# Mutating an antibody Fv against a DUF721 domain-containing protein

The target was a DUF721 domain-containing protein: MTSALDGVLARVEPKTPLARLQRVWPGVVGPVLTPHATPTAMSGDGVVTVTCDAAVWAQEMDLLAYELIDRLNAELGPGTVRELRCRATDSAAWARQRRPRRKTERK

The starting Fv, numbered sequentially along each chain, was: VH: QVQLQETGGGLVQPGASMKLSCKASGFTISNYYMYWVRQRPGQGLEWVAWILHDGSYSDYNDKVKGRATITRDTSSNTAYLQMSSLTSEDTAVYYCARDDDSSSYWGQGTTVTVSS VL: DIVLTQTPLTLPVSPGQRATISCRASQSLNLVSLNLLQWYQQKPGQPPKLLVYWASNLQSGVPARFSGSGSGTDFTLTIHPVEPEDFATYFCQQIKEWPLTFGGGTKLEIK

Predicted complex (target, then binder):
């Protein structure tokens, strides 16, 4: 029933700062980061928690943080986002297709 | 085996509408963003539209914005591209595609010909 | 939008020789340690087929005679030695930001 859900989500105006950020996130971070990095919380003073599906993606997010904050604030208004705090979740909790080939390739 | 199959092309009149379908097999479309790319005769590739894996966000090439709609139906595992107000500049082979980190999968394409 | 300029437009080569195709981006395709540039092969009547992802990684099943290199704004696809089945059109694509954009293509032709 995802097509009905898609329609419902498109009609709902963002009620919170996090929801507004989530709406612009895919366009700002681009096609590579969107599947691996999700904004999951936002404090009242502009600190965004970004949950990543692996440590390598959390590290990439940390290194890009200043550029991404500038892009996000261009969409949301100056000073809206102050900090991106990136954390990795255990890969067992994420549906990344259990990438054993990647682990083998890195040895 | 990942496969994508486009249908819905054909000869259409200027000003008409079309709806293209992209049937997916070997994967569940709710796990991936999907997109449409077109190729005009004798020309290069042009991105048309994309939709996020959960359907919550989509966007369009400026040339089609306002007259194109990308949707999907997860129960049939199918993505769609609708376009209205067609002109001869919309004549192209239309491909649907799905990427992940190390792969890109494309359908065989469906040809849309807009003629008077 | 990021513009990709491919050179040459047409590249005549004989089988056994080396082919070198260039793609230049209007802005850096760098995402930290990654270079977000793809290479595709397209034969007439067929969809594009991914050859190289993230500038230098060969897609599974692609012969080792293909290689990609480069970073930032300058990228190269090399085919050595060229085989008869390699005569096709090659496109670069950036995946750093929306909209996804493609180079104009390089047609590899038998000399």
């Amino acid at each position: 029933m995802t097509s009905a859900l898609d329609g419902v989500l498109a009609r709902v105006e963002p009620k919170t700062p996090l929801a507004r950020l989530q709406r612009v996130w895919p366009g700002v971070v681009g096609p590579v980061l969107t599947p691996h990095a999700t904004p999951t919380a936002m404090s009242g003073d502009g600190v965004v928690t970004v949950t990543c599906d692996a440590a390598v993606w959390a590290q990439e997010m940390d290194l890009l943080a200043y550029e991404l904050i500038d892009r996000l604030n261009a969409e949301l208004g100056p000073g809206t986002v102050r900090e991106l705090r990136c954390r990795a979740t255990d890969s067992a909790a994420w549906a990344r297709q259990r990438r054993p080939r990647r682990k083998t390739e890195r040895k | 085996q990942v496969q994508l199959q486009e249908t819905g092309g054909g000869l259409v009149q200027p000003g008409a509408s079309m709806k293209l379908s992209c049937k997916a097999s070997g994967f569940t479309i709710s796990n991936y963003y999907m997109y449409w790319v077109r190729q005009r005769p004798g020309q290069g590739l042009e991105w048309v539209a994309w939709i996020l894996h959960d359907g919550s966000y989509s966007d369009y090439n400026d040339k089609v914005k306002g007259r194109a709609t990308i949707t999907r139906d997860t129960s049939s595992n199918t993505a769609y591209l609708q376009m209205s107000s067609l002109t001869s500049e919309d004549t192209a082979v239309y491909y649907c595609a799905r990427d992940d980190d190390s792969s890109s999968y494309w359908g065989q394409g469906t040809t849309v010909t807009v003629s008077s | 939008d990021i513009v990709l300029t491919q050179t040459p437009l047409t590249l005549p080569v004989s089988p056994g020789q080396r082919a070198t195709i260039s793609c230049r981006a209007s802005q850096s395709l760098n995402l930290v340690s990654l270079n977000l540039l793809q290479w595709y092969q397209q034969k007439p009547g067929q969809p594009p087929k991914l050859l190289v992802y993230w500038a230098s990684n060969l897609q599974s099943g692609v012969p080792a005679r293909f290689s990609g290199s480069g970073s930032g704004t300058d990228f190269t696809l090399t085919i050595h030695p060229v085989e008869p089945e390699d005569f096709a059109t090659y496109f670069c694509q950036q995946i750093k930001e929306w909209p996804l954009t493609f180079g104009g293509g390089t047609k590899l032709e038998i000399k």

All structures and binding outcomes here were computed, and none was checked by experiment.

## Step 1: L:Val32→Ile and L:Ile95→Val

Both mutations fell in the light chain (L:; H: marks the heavy chain, and target residues have no prefix). L:Val32 in CDR-L1 lay against Glu60, Leu63 and Leu64, and L:Ile95 in CDR-L3 against the target's Val32. Predicted binding was essentially unchanged, so the starting design remained the template, the best design so far. Both replacements kept their partners, suggesting some tolerance for similar aliphatic side chains.

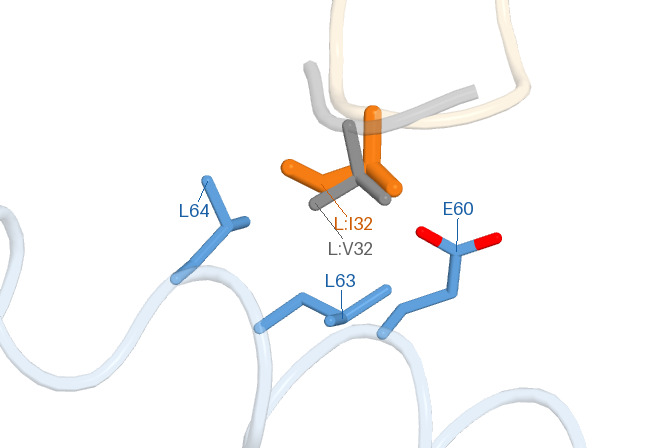
L:Val32→Ile beside Glu60, Leu63 and Leu64, with the old side chain gray, the new one orange and target residues blue. Dashes in these pictures mark polar contacts in a single prediction; the text goes by what most predictions agree on, which may be fewer bonds.

## Step 2: H:Tyr33→Met and L:Leu36→Phe

H:Tyr33 in CDR-H1 rested on Pro31, and L:Leu36 in CDR-L1 on the target's Val32. The calculation disfavored the pair. The binder shifted, with methionine meeting Pro35, phenylalanine staying on Val32 and H:His53 reaching Trp94. Either mutation could have disturbed the fit around this target loop.

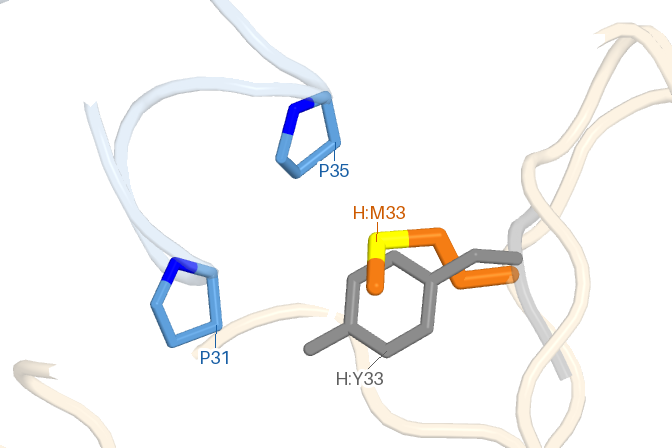
H:Tyr33→Met with Pro31 and Pro35, the old binder overlaid on the new pose.

## Step 3: L:Ser33→Asn and L:Leu100→Phe

L:Ser33 in CDR-L1 grazed Glu60, while L:Leu100 in CDR-L3 sat against Pro31. This variant was a far poorer predicted binder. No reliable complex emerged, so crowding of Pro31 by the larger phenylalanine was only a possible explanation.

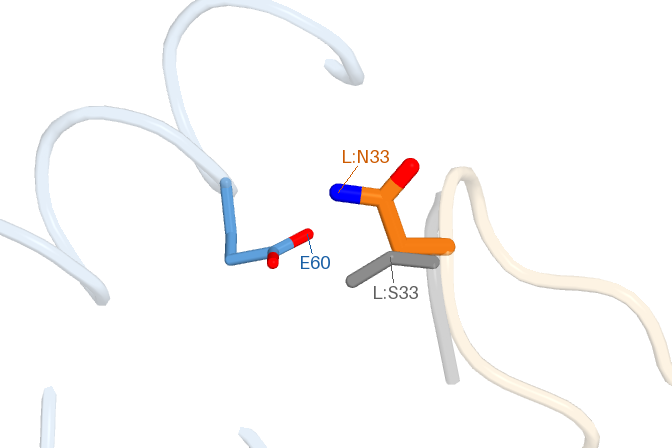
L:Ser33→Asn near Glu60, the variant overlaid on the template's pose.

## Step 4: L:Ile95→Arg

L:Ile95 made a nonpolar contact with the target's Val32. With arginine there, the design was expected to be a weaker binder. The new side chain only brushed Pro31 and Val32, probably because a long, charged residue suited this hydrophobic spot less well than isoleucine or valine.

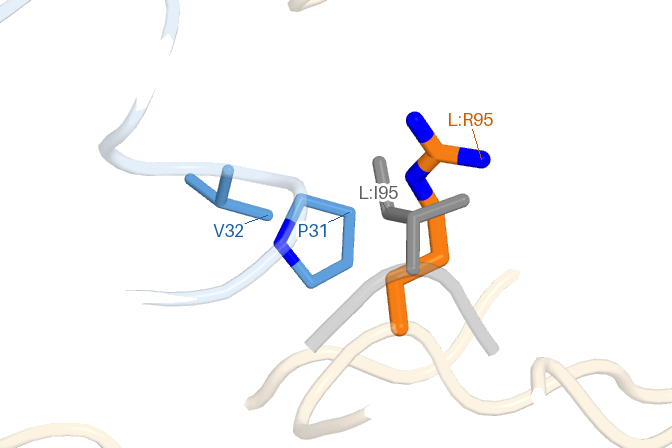
L:Ile95→Arg beside the target's Pro31 and Val32.

## Step 5: H:Ser58→Thr and L:Leu34→Tyr

H:Ser58 in CDR-H2 had no consistent partner, and L:Leu34 in CDR-L1 leaned on Trp57. The result was a better predicted binder and became the template. Tyrosine covered both Trp57 and Glu60, whereas threonine just skimmed Gly7. The ring's broader reach along the helix was the likelier cause, though neither mutation was tested alone.

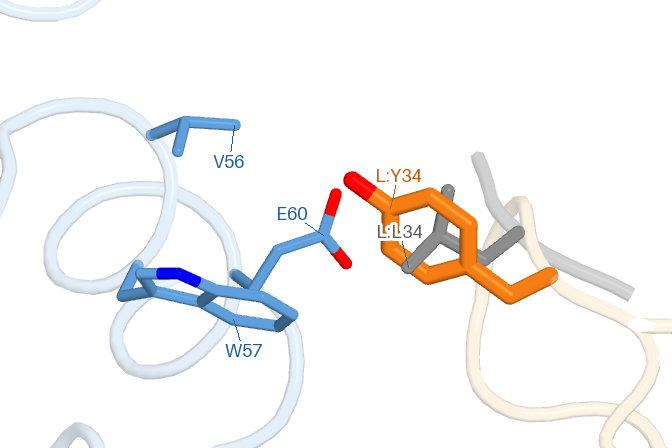
L:Leu34→Tyr with Val56, Trp57 and Glu60.

## Step 6: H:Asp100→Pro, L:Val32→Ile and L:Ile95→Leu

H:Asp100 in CDR-H3 made no lasting contact, and the two light-chain residues had the same partners as in step 1. The calculation disfavored this combination. Those partners were retained, but hydrogen bonds from H:Asp101 to His36 and from L:Ser33 to Glu60 disappeared, and L:Tyr34 left Trp57. Proline may have reshaped CDR-H3, although the other mutations could have contributed.

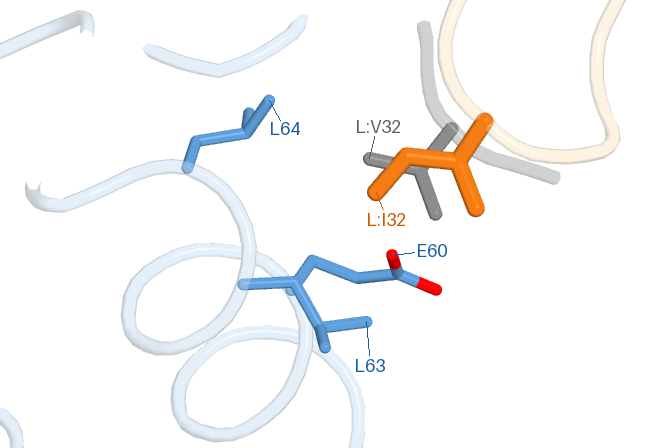
L:Val32→Ile against Glu60, Leu63 and Leu64.

## Step 7: H:Asp100→Glu, L:Leu29→Ile and L:Tyr34→Leu

Of these residues, only L:Tyr34 engaged the target, at Trp57 and Glu60. The variant was expected to be a much weaker binder. L:Leu34 hardly reached Trp57, H:Glu100 grazed Arg98, and L:Ile29 found no partner. CDR-L1 gained other contacts with Glu60 but let go of Leu63 and Leu64, possibly because the tyrosine had helped position it.

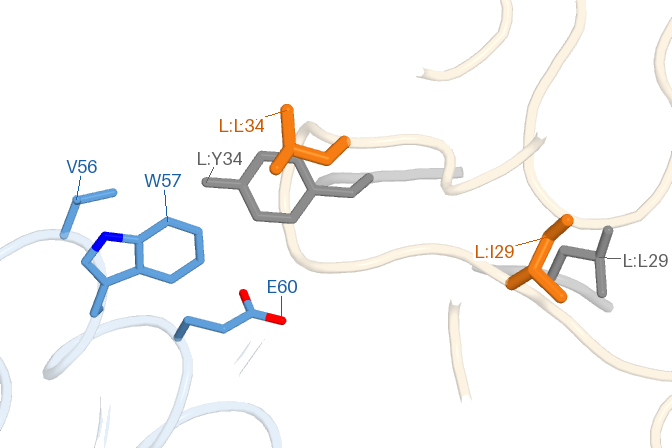
L:Tyr34→Leu and L:Leu29→Ile with Val56, Trp57 and Glu60.

## Step 8: H:Asp101→Val, H:Ser102→Asp and L:Glu97→Asp

In CDR-H3, H:Asp101 lay against His36 and hydrogen-bonded to it, while H:Ser102 had no regular partner. L:Glu97 in CDR-L3, originally salt-bridged to Arg71, by now only brushed Pro31. The calculation strongly disfavored the trio and gave no dependable pose. Valine's side chain cannot form hydrogen bonds, making it a plausible culprit.

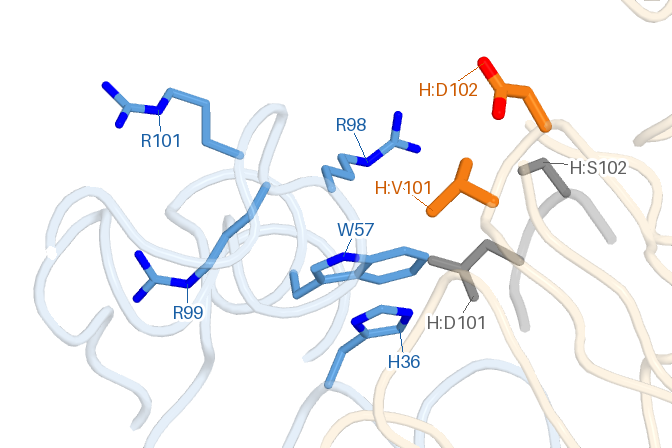
H:Asp101→Val and H:Ser102→Asp with His36, Trp57, Arg98, Arg99 and Arg101.

## Step 9: H:Asp99→Phe, L:Asn35→Lys and L:Glu97→Gly

Neither H:Asp99 in CDR-H3 nor L:Asn35 in CDR-L1 held onto the target, and L:Glu97 skimmed Pro31. Together the mutations gave a better predicted binder, and all were carried forward.

The new residues touched no more than the old ones, so the benefit was probably indirect. In the shifted pose, L:Leu31 reached Glu60, L:Val32 made a backbone hydrogen bond to it, and L:Trp98 bonded to the backbone of Pro26. Meanwhile, H:Trp50 and H:Tyr57 came off Pro26, and the latter also left Arg23.

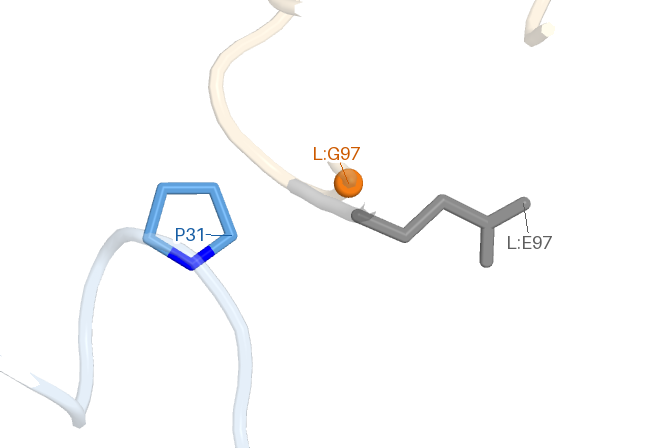
L:Glu97→Gly near Pro31.

## Step 10: H:Asn31→Ala

H:Asn31 in CDR-H1 had no settled contact with the target. The calculation neither favored nor disfavored alanine, and the template stayed. Alanine found no partner either, suggesting that this side chain mattered little.

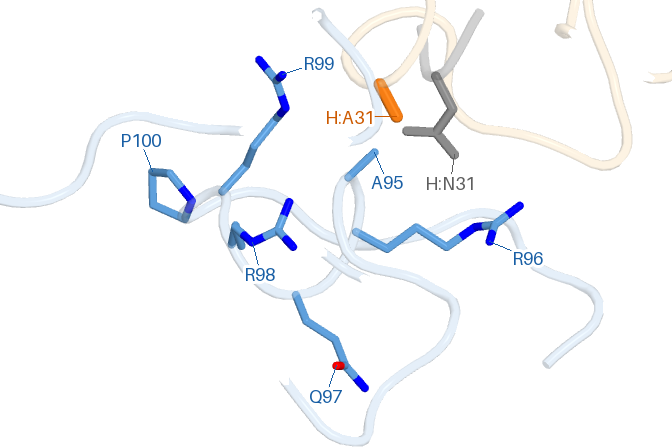
H:Asn31→Ala with the target stretch from Ala95 to Pro100.

## Step 11: H:Phe27→Ser, L:Ser33→Gln and L:Tyr34→Asp

L:Ser33 hydrogen-bonded to Glu60 through both backbone and side chain, L:Tyr34 covered Trp57 and Glu60, and H:Phe27 in CDR-H1 lacked a target partner. The variant was a poorer predicted binder. Glutamine merely grazed Glu105, aspartate sat close to Glu60, and H:Ser27 stayed unengaged. Lost hydrogen bonds and repulsion between the acids likely outweighed new heavy-chain contacts with Pro26, Pro31 and Pro35.

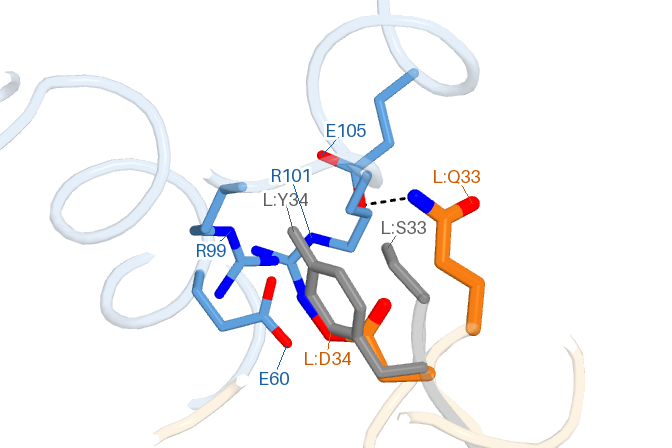
L:Tyr34→Asp and L:Ser33→Gln with Glu60, Arg99, Arg101 and Glu105, the old binder overlaid on the new pose.

## Step 12: H:Tyr33→Phe, H:Tyr57→Arg and L:Leu36→Gly

H:Tyr33 now rested on Pro35, H:Tyr57 in CDR-H2 had no stable contact, and L:Leu36 touched the target's Val32. This design was expected to be a far weaker binder, and it could not be placed reliably. Glycine removed a hydrophobic side chain and may have loosened CDR-L1, but its effect could not be separated from the others.

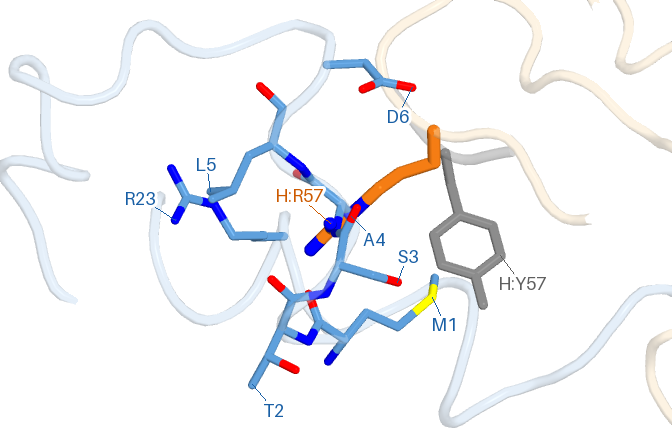
H:Tyr57→Arg with Met1 to Asp6 and Arg23, the variant overlaid on the template's pose.

## Step 13: H:Asp101→Gln

This mutation replaced the aspartate that hydrogen-bonded to His36. It was strongly disfavored by the calculation, leaving no trustworthy pose. Glutamine can form hydrogen bonds but is longer and neutral. Taken with the valine in step 8, this suggested a need for aspartate's charge, its short polar reach, or both.

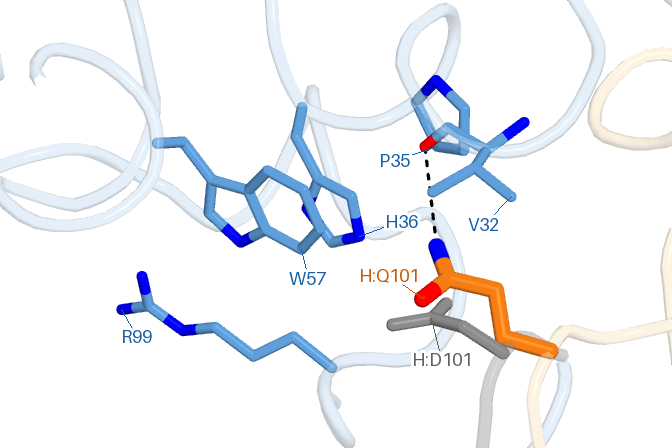
H:Asp101→Gln with the target's Val32, Pro35, His36, Trp57 and Arg99.

## Step 14: H:Tyr33→Asp

The tyrosine lying on Pro35 gave way to a small acid. The calculation favored the mutation, and it entered the template.

Aspartate still touched Pro35. H:Trp50 settled onto Pro26 and Thr34, and H:Leu52 moved from Pro26 to Thr34, although L:Trp98 lost its hold on Pro26 and Gly30. A shorter side chain may have made room for CDR-H2. The methionine and phenylalanine tried earlier were both bulkier, but neither was tested alone.

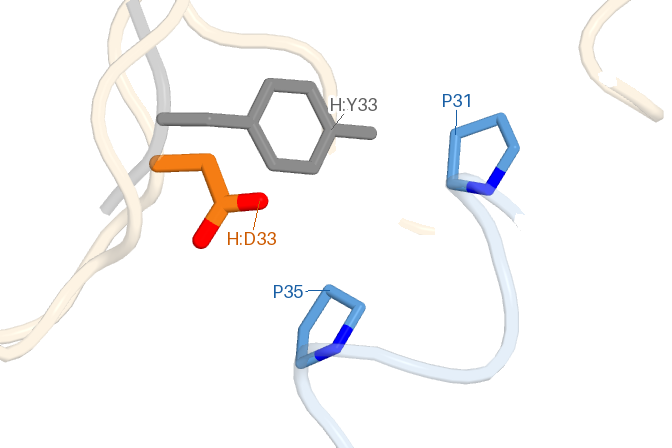
H:Tyr33→Asp beside Pro31 and Pro35.

## Step 15: H:Tyr32→Asp and H:Asp100→Glu

H:Tyr32 in CDR-H1 lightly touched Arg98, and H:Asp100 had no steady partner. The pair made a poorer predicted binder. The new aspartate was unengaged, and glutamate only skimmed Arg102. L:Trp54 reached Trp57 and L:Trp98 regained Gly30, but H:Asp33 and H:Trp50 lost their packing, which perhaps cost more.

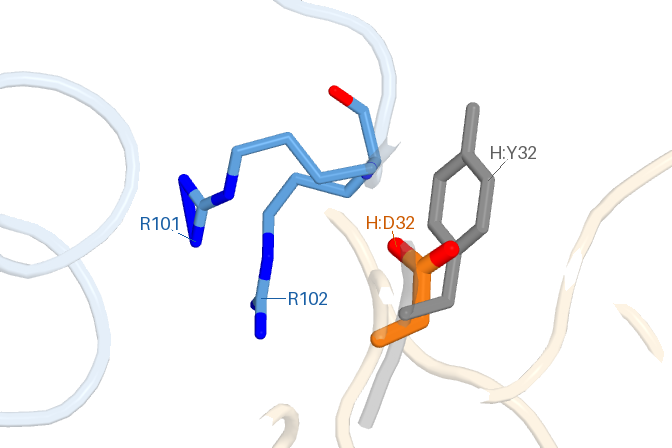
H:Tyr32→Asp with Arg101 and Arg102, the old binder overlaid on the new pose.

## Step 16: L:Val32→Asn

L:Val32 nestled against Leu63 and Leu64 while its backbone bonded to Glu60. The asparagine variant was expected to be a much weaker binder. It still touched both leucines and hydrogen-bonded to Glu60, and H:His53 gained a bond to Arg98, but H:Asp33 and H:Trp50 slipped off their partners. The new bonds apparently could not offset that shift and the cost of holding a polar amide against leucines.

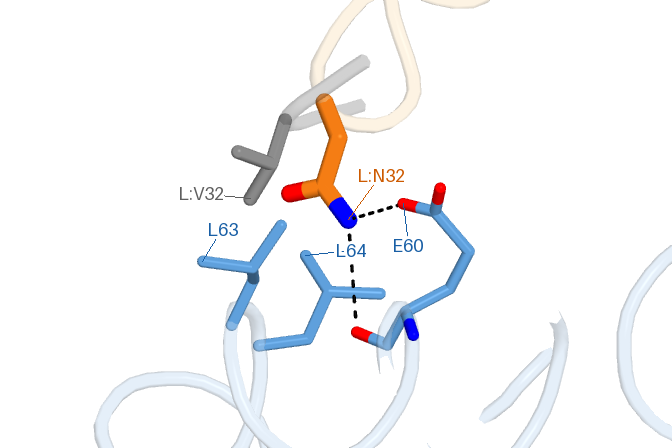
L:Val32→Asn with Glu60, Leu63 and Leu64.

## Step 17: H:Leu52→Gly, L:Tyr34→Leu and L:Gly97→Glu

H:Leu52 in CDR-H2 covered Thr34 and Pro35, L:Tyr34 spanned Trp57 and Glu60, and L:Gly97 grazed Pro31. The calculation heavily disfavored this set. H:Gly52 made no lasting contact, L:Leu34 kept only Trp57, and L:Glu97 remained marginal. H:Asp33 and H:Trp50 also lost their packing, so trimming side chains in both chains probably undermined the fit.

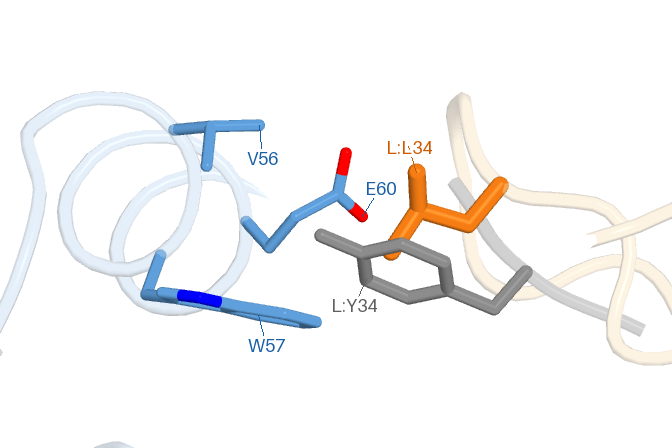
L:Tyr34→Leu beside Val56, Trp57 and Glu60.

## Step 18: L:Tyr34→Val and L:Leu100→Phe

L:Tyr34 lay across Trp57 and Glu60, and L:Leu100 against Pro31. The outcome was a far poorer predicted binder, with no credible pose to inspect. Both mutations were suspects, since every replacement of this tyrosine had accompanied a setback, as had the same phenylalanine in step 3.

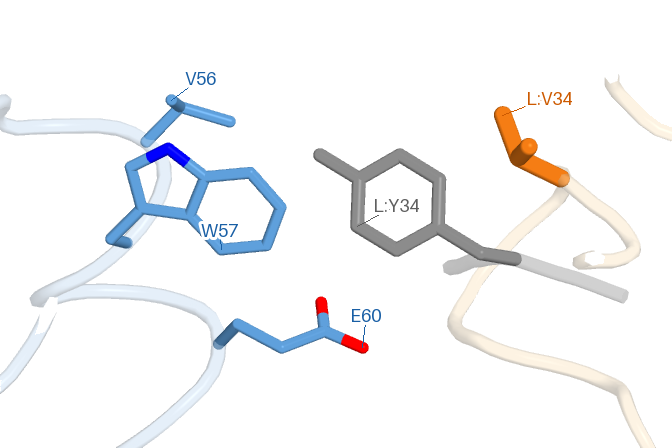
L:Tyr34→Val with Val56, Trp57 and Glu60, the variant overlaid on the template's pose.

## The resulting design

The template from step 14 was the best overall and a far better predicted binder than the start. It carried H:Tyr33→Asp, H:Ser58→Thr, H:Asp99→Phe, L:Leu34→Tyr, L:Asn35→Lys and L:Glu97→Gly.

Its sequence was: VH: QVQLQETGGGLVQPGASMKLSCKASGFTISNYDMYWVRQRPGQGLEWVAWILHDGSYTDYNDKVKGRATITRDTSSNTAYLQMSSLTSEDTAVYYCARFDDSSSYWGQGTTVTVSS VL: DIVLTQTPLTLPVSPGQRATISCRASQSLNLVSYKLLQWYQQKPGQPPKLLVYWASNLQSGVPARFSGSGSGTDFTLTIHPVEPEDFATYFCQQIKGWPLTFGGGTKLEIK

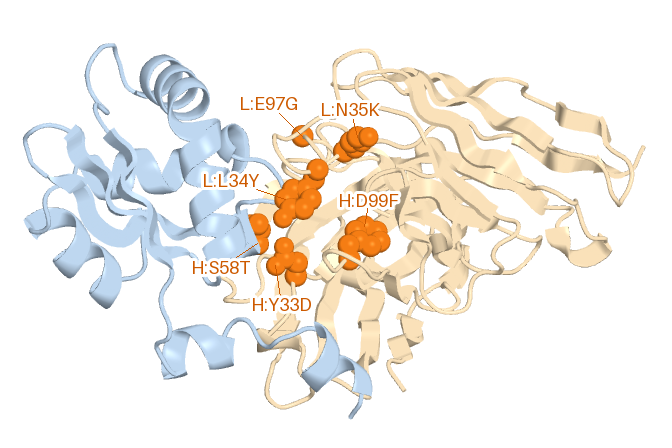
The final complex, with the target pale blue, the binder pale orange and the mutated side chains as orange spheres.

## What this target wanted from a binder

Along the helix from Trp57 to Leu64, the predictions favored a CDR-L1 with tyrosine at L:34, an aliphatic residue at L:32 alongside L:Leu31, and L:Ser33 hydrogen-bonding to Glu60. The target's Pro31 and Val32 were met by the nonpolar L:Leu36, L:Ile95, L:Trp98 and L:Leu100.

In the heavy chain, they favored H:Asp101 facing His36 and a small aspartate over tyrosine at H:33. CDR-H2 completed the modelled interface, with H:Trp50 and H:Leu52 covering Pro26, Thr34 and Pro35, and H:His53 and H:Tyr57 bonding to the backbones of Pro35 and Gln22, respectively.

The clearest things to avoid, each tested alone, were asparagine at L:32, arginine at L:95 and glutamine at H:101. Phenylalanine at L:100, an acid or smaller aliphatic at L:34, and glycine at L:36 or H:52 were tried only alongside other mutations, always in variants that the calculation disfavored.